The target is CpcD, a small linker protein of the light-harvesting phycobilisomes of cyanobacteria (Cyanobacteriota).

Target sequence: MFQSPEGEHSSSQFRLPSYRPDQLCHILLGDYSAVVGAINRMEVLGYCDRTAWIKPIATGRSGEYISVMSRRLGRPDT

Starting antibody Fv: VH: QVQLQESGPGLVKPSQTLSLTCSFSGFSLSNLSVSVGWIRQPSGKGLEWLAHIYWDDGKIYNPSLKSRLTISKDTSKNQVSLKITSVTAADTAVYFCAHSREEQNIFDYWGQGTLVTVSS VL: DIQMTQSTSSLSASVGDRVTITCRASQSIDGILNWYQQKPGKAVKLLIYYASTLQSGVPSRFSGSGSGTDYTLTISSLQQEDFATYFCQQDLYYPDTFGQGTKLEIK

Computed backbone of the complex, before any changes:
């Protein structure tokens, strides 16, 4: 089995964005292809551009990735 | 031994379409989680990421250039192509293609680059 | 876009010196930062990813550190082959963005 025993030290700095009342933070957690697939599906459905998401990053658990996207909440026109 | 080689026209006139090809060996874009990206470097300037294409034909473009860029692959030929429409002198640069491994767009192997000059 | 700033564009050093190259991001990139080496006529080479993880085949004299917005590349004992230009890259947000480079020259 080929695995770096120090893989976990490389990505432990990631943290979710701070709370902001004018934004909705979206979180995708899953294997790489599932995270990317969901991002692609949201773009096809017109929800947001795929580049609004951070690049999927490893969480340190085997095969698990996270991506996040914050979207400003729309204002009603007055 | 992963190797990439860029090829391009050398000289392109303004308003034309720039076409670039990345030929590679030592990996296949049919392999899970492999991707290839394009990066350029104008003379005396920094690096600018352009586009990426993944094994599953997923494509991502630099938003500032997205309307002018088209990336594609031919997995059977081990090639990736990039087209840039409506070129200007600002598109004069050395163009690199690079391999990225499965989990991230970490550019772990690069070609040597090909110079493209946009000149009338 | 995330701006990446390498405050030193050129740095002179001698073989055997300890050299530190810095990189600053315009906002936190959470350690998702890569370092590259560029020599004329040669392919760009990945040195460090995730701020501190050494790429396979890269000599152990190279190391990286940093967090938040501030990152460093260190060469502990400079060798003749290490004279090159060094770039940082944030790899968290689209678009990927690079520092403008630090050229390491022989004194």

The site spans helices and loops, mixing charged R50 and K55 with nonpolar F14, I54 and I57. Binder residues are marked VH or VL and numbered sequentially along each chain; unmarked residues are the target's. All structures and effects here are model predictions, untested by experiment. Each step changes the template, the best design so far.

## Step 1

What does VL D96Y do in CDR-L3?

It is expected to reduce affinity. VL D96 forms a salt bridge with K55, which neutral tyrosine cannot replace, and the variant has no reliable pose.

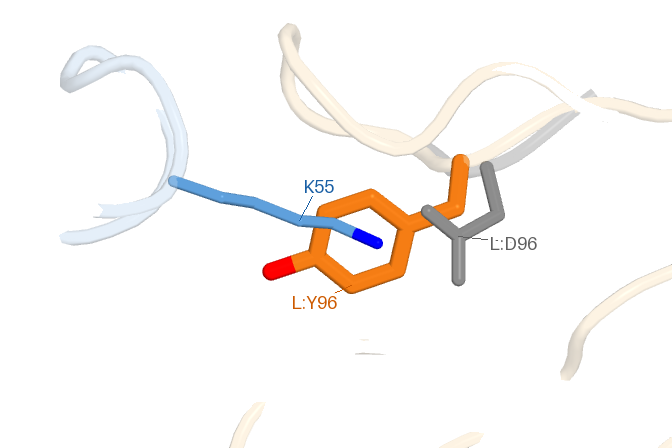
VL D96Y near K55, overlaid on the template's pose, with the old side chain gray, the new orange and target residues blue. These views use one predicted model apiece and draw its polar contacts as dashes; the text goes by what most predictions agree on, which may be fewer bonds.

## Step 2

What if VH I60S, in CDR-H2, accompanies VL D96Y?

The modelled interface deteriorates. The pair removes an isoleucine resting against R50 as well as the charge facing K55, and its placement is uncertain.

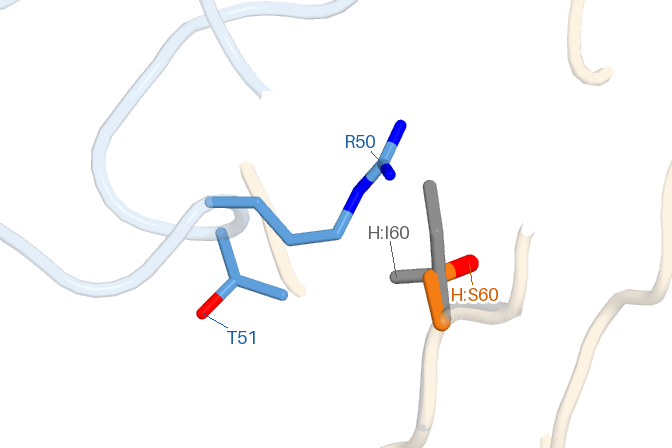
VH I60S near R50 and T51, overlaid on the template's pose.

## Step 3

How does VH S33G fare in CDR-H1?

Predicted affinity hardly moves. Neither serine nor glycine makes a lasting target contact here.

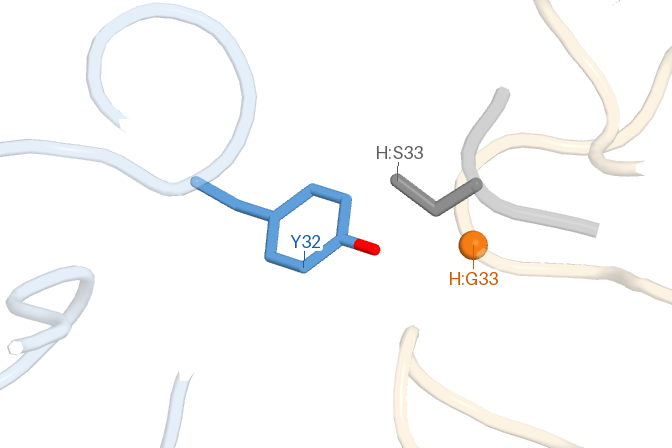
VH S33G near Y32.

## Step 4

What follows from VH Q104I in CDR-H3 with VL Y94L in CDR-L3?

Together they are expected to reduce affinity. The glutamine hydrogen-bonds to the P56 backbone, while the tyrosine lies against T51 and K55. Either loss could matter, and no dependable pose emerges.

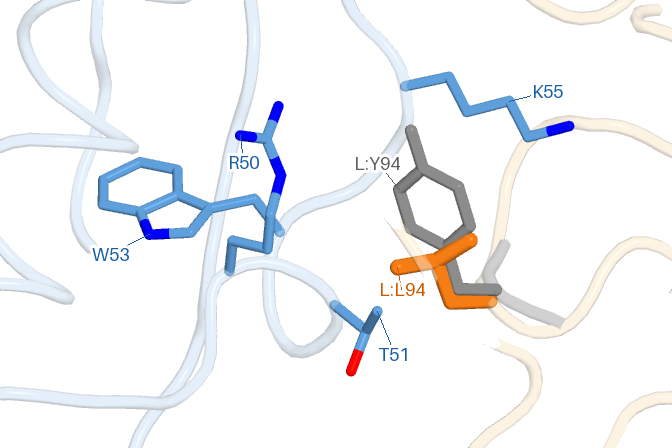
VL Y94L near T51 and K55, overlaid on the template's pose.

## Step 5

How does VH I60A fare with VH I106K in CDR-H3?

The modelled interface improves, and both changes enter the template. Alanine gives up isoleucine's R50 contact and only grazes T51; VH position 106 has no steady contact either way. Elsewhere, VH D56 gains a hydrogen bond to N40 and VH S33 and VH E103 engage Y32, while some packing on Y65 and I57 disappears. The binder may be resettling, through either change.

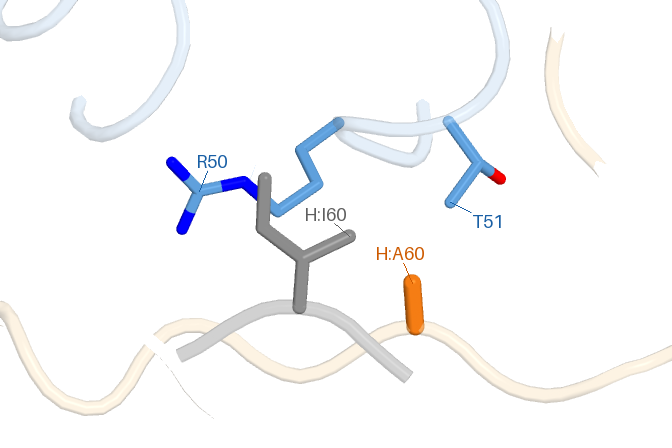
VH I60A near R50 and T51.

## Step 6

What about VL D30I in CDR-L1 with VL Y93K in CDR-L3?

Expected affinity is similar, so the template stays. Isoleucine still meets Q13 and F14, and lysine still meets I54, although backbone hydrogen bonds to S11 and Q13 are lost.

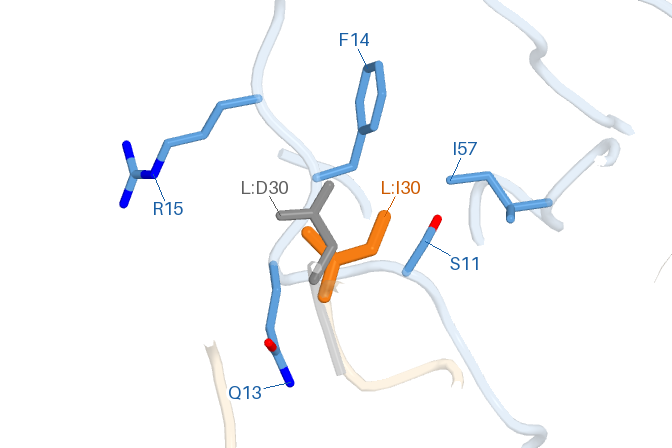
VL D30I near S11, Q13 and F14.

## Step 7

What does VL Y93D do?

The modelled interface deteriorates sharply, leaving no trustworthy pose. Tyrosine leans on I54, as lysine can with its long hydrocarbon stem. Short, charged aspartate probably suits this nonpolar neighbour poorly.

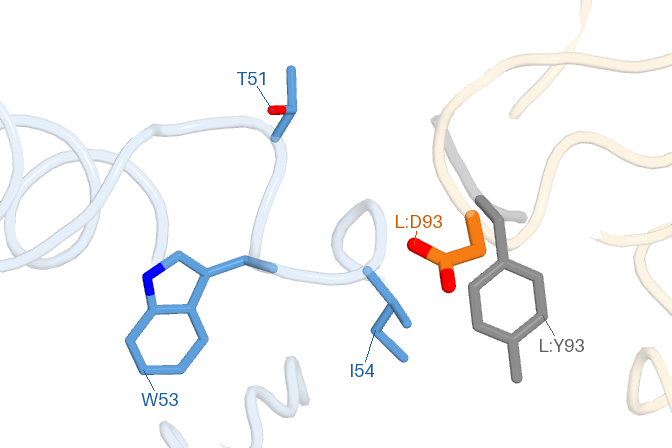
VL Y93D near T51, W53 and I54.

## Step 8

What happens with VH A60S and, in CDR-H3, VH R101N?

The modelled interface holds level, and neither is kept. Serine brushes T51 as alanine does, and neither residue at VH 101 holds a target contact. VH E103 trades Y32, R50 and P56 interactions for Y65.

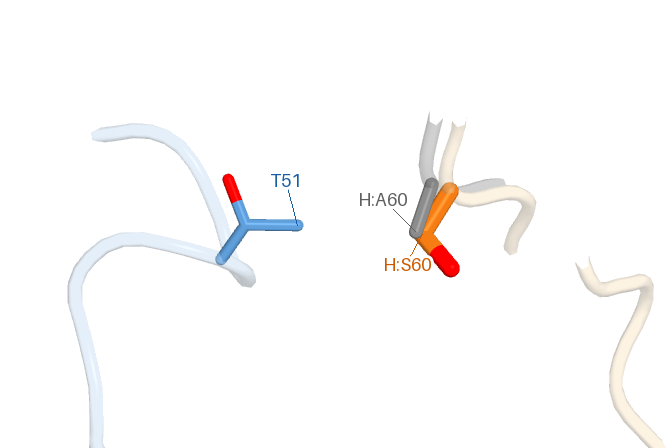
VH A60S near T51.

## Step 9

How do VL Y94R and VL D96S fare together?

A large reduction in affinity is expected. The ring against T51 and K55 goes, along with a salt bridge to K55. Arginine might also repel that lysine, though the variant cannot be placed reliably.

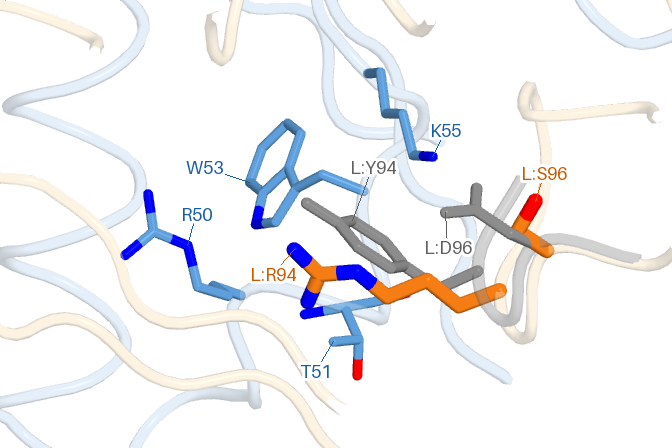
VL Y94R and VL D96S near R50, T51 and K55, overlaid on the template's pose.

## Step 10

What comes of VH E103M in CDR-H3 with VL D30W?

Predicted affinity stays about level, and the template stands. Methionine retains V36 and P56 contacts but loses the R50 salt bridge. Tryptophan keeps F14 and exchanges S11 and Q13 for I54 and I57. Gains and losses may cancel.

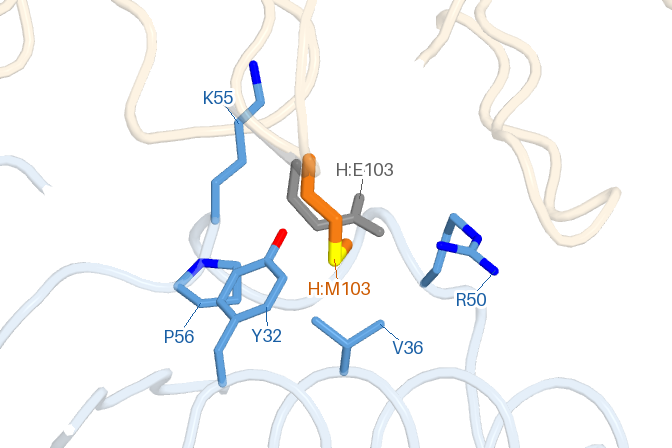
VH E103M near Y32, V36, R50 and P56.

## Step 11

What is the effect of VL D30N?

Little change in affinity is expected, and it is not kept. Asparagine touches only F14, and nearby VL glycines lose their backbone hydrogen bonds to Q13, while VL I32 regains I57. The negative charge appears dispensable.

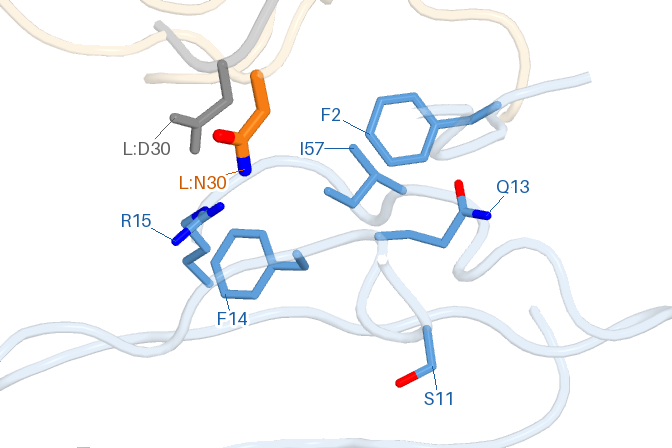
VL D30N near S11, Q13, F14 and I57.

## Step 12

And what of VL D30F?

It is expected to enhance affinity and joins the template. Phenylalanine preserves aspartate's backbone hydrogen bond to S11 and its packing against Q13 and F14, and VL I32 again reaches I57. The ring plausibly adds nonpolar surface while sparing hydrogen bonds that the isoleucine, tryptophan and asparagine variants lose.

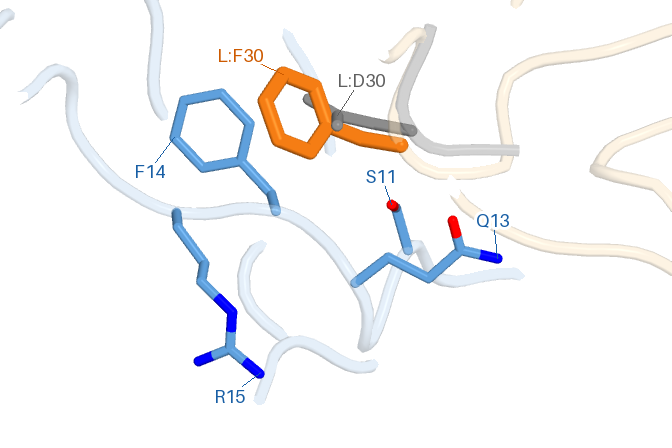
VL D30F near S11, Q13 and F14.

## Step 13

What do VH E103V and VL D96Q do together?

The modelled interface deteriorates. Valine keeps the Y32 and Y65 contacts and adds E8, but glutamine scarcely reaches K55. The missing salt bridge is the likelier cause, though the changes are not separated.

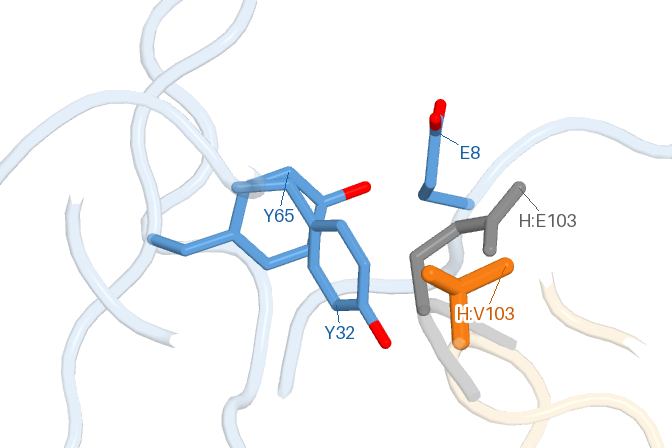
VH E103V near E8, Y32 and Y65.

## Step 14

How does VH E103Y fare with VL T53V in CDR-L2?

Expected affinity is much the same, so neither is retained. Tyrosine leaves Y32 and Y65 for V36 and P56 and hydrogen-bonds to N40 and R50, but VH Y54 loses its R50 contact. Valine meets H9 just as threonine does.

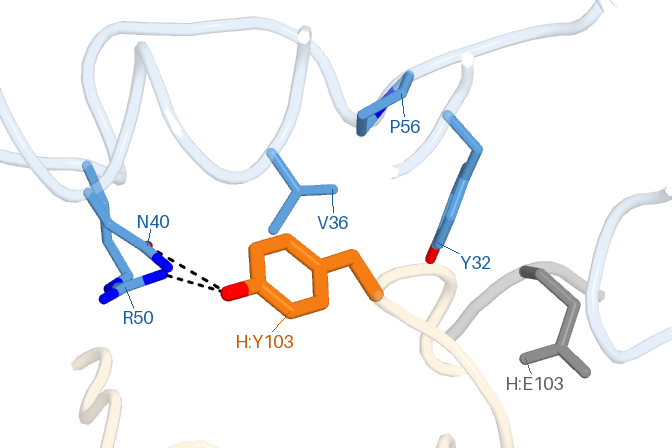
VH E103Y near V36, N40, R50 and P56, with the template overlaid on the new pose.

## Step 15

What results from VH L32I in CDR-H1 with VH R101N?

The modelled interface improves, making this the template. Where leucine only skims S33, isoleucine nestles against Y32, S33 and V36 and makes a backbone hydrogen bond to Y32. CDR-H3 gains hydrogen bonds to Y65 and P56, though VH 101 itself still lacks steady contact. Isoleucine's branching may fit this helix better, but an indirect contribution from asparagine remains possible.

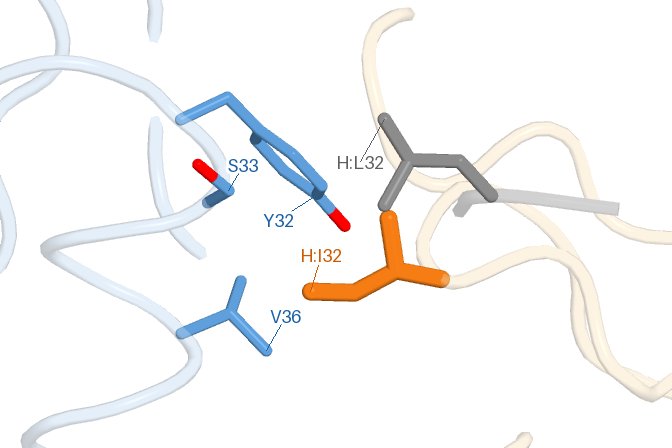
VH L32I near Y32, S33 and V36.

## Step 16

What if VH I32L is paired with VH E103D?

Reduced affinity is expected. Leucine loses V36 and the Y32 hydrogen bond, and VH D56 loses its hydrogen bond to N40. Aspartate keeps glutamate's partners, Y32 and Y65, so suspicion falls on leucine, without proof.

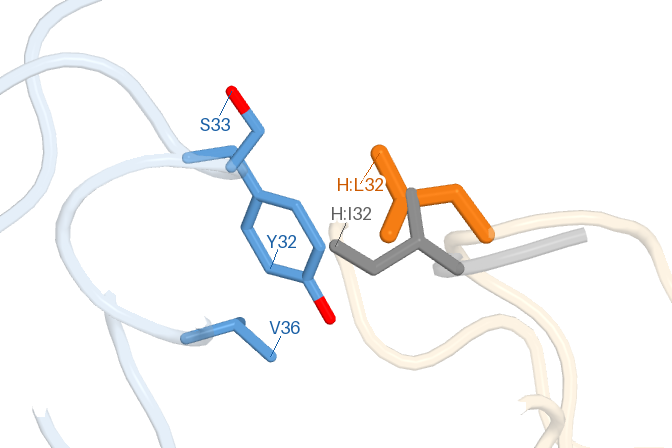
VH I32L near Y32, S33 and V36.

## Step 17

What does VL Y94I do?

The modelled interface deteriorates. Isoleucine still touches T51 and K55, so its own contacts do not explain the result. VH W55 and VH D56 lose packing against V36 and N40, hinting that the tyrosine helps orient the binder.

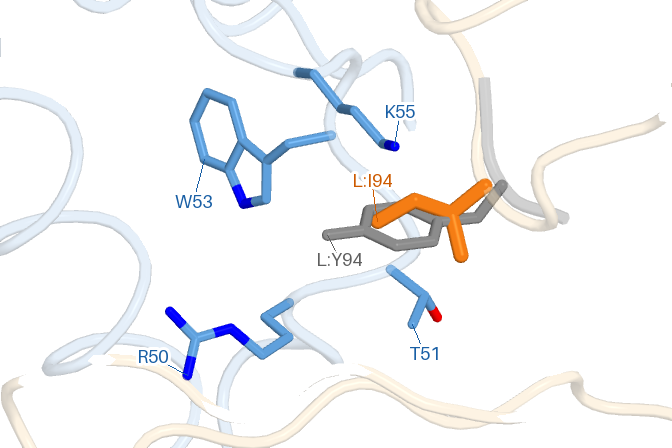
VL Y94I near T51 and K55.

## What the predictions favor

The best design comes from step 15 and carries VH L32I, VH I60A, VH R101N, VH I106K and VL D30F. Its modelled interface is far better than the starting one and is predicted with moderate confidence.

Final sequence: VH: QVQLQESGPGLVKPSQTLSLTCSFSGFSLSNISVSVGWIRQPSGKGLEWLAHIYWDDGKAYNPSLKSRLTISKDTSKNQVSLKITSVTAADTAVYFCAHSNEEQNKFDYWGQGTLVTVSS VL: DIQMTQSTSSLSASVGDRVTITCRASQSIFGILNWYQQKPGKAVKLLIYYASTLQSGVPSRFSGSGSGTDYTLTISSLQQEDFATYFCQQDLYYPDTFGQGTKLEIK

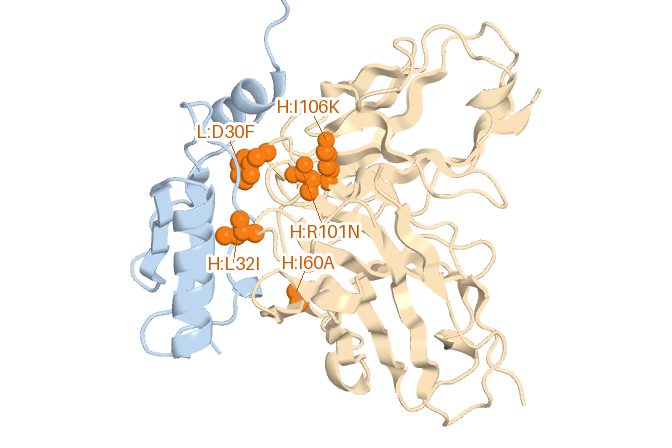
The final complex, with the target pale blue, the binder pale orange and side chains that differ from the start as orange spheres.

The predictions favor a CDR-L3 built around K55, with acidic VL D91 and VL D96 forming salt bridges, VL L92 pairing backbones, and aromatic VL Y94 alongside. Neighbouring I54 appears to want substantial hydrocarbon surface at VL 93. Further out, they favor phenylalanine at VL 30 against Q13 and F14, and probably isoleucine at VH 32 against Y32, S33 and V36. In CDR-H2, aromatic VH Y54 and VH W55 cover R50 and V36, while acidic VH D56 engages N40 and R50.

VH 103 seems more tolerant, accepting methionine or tyrosine in paired changes. The predictions argue against removing the charge at VL 96, replacing the ring at VL 94 with an aliphatic or basic side chain, or placing aspartate at VL 93.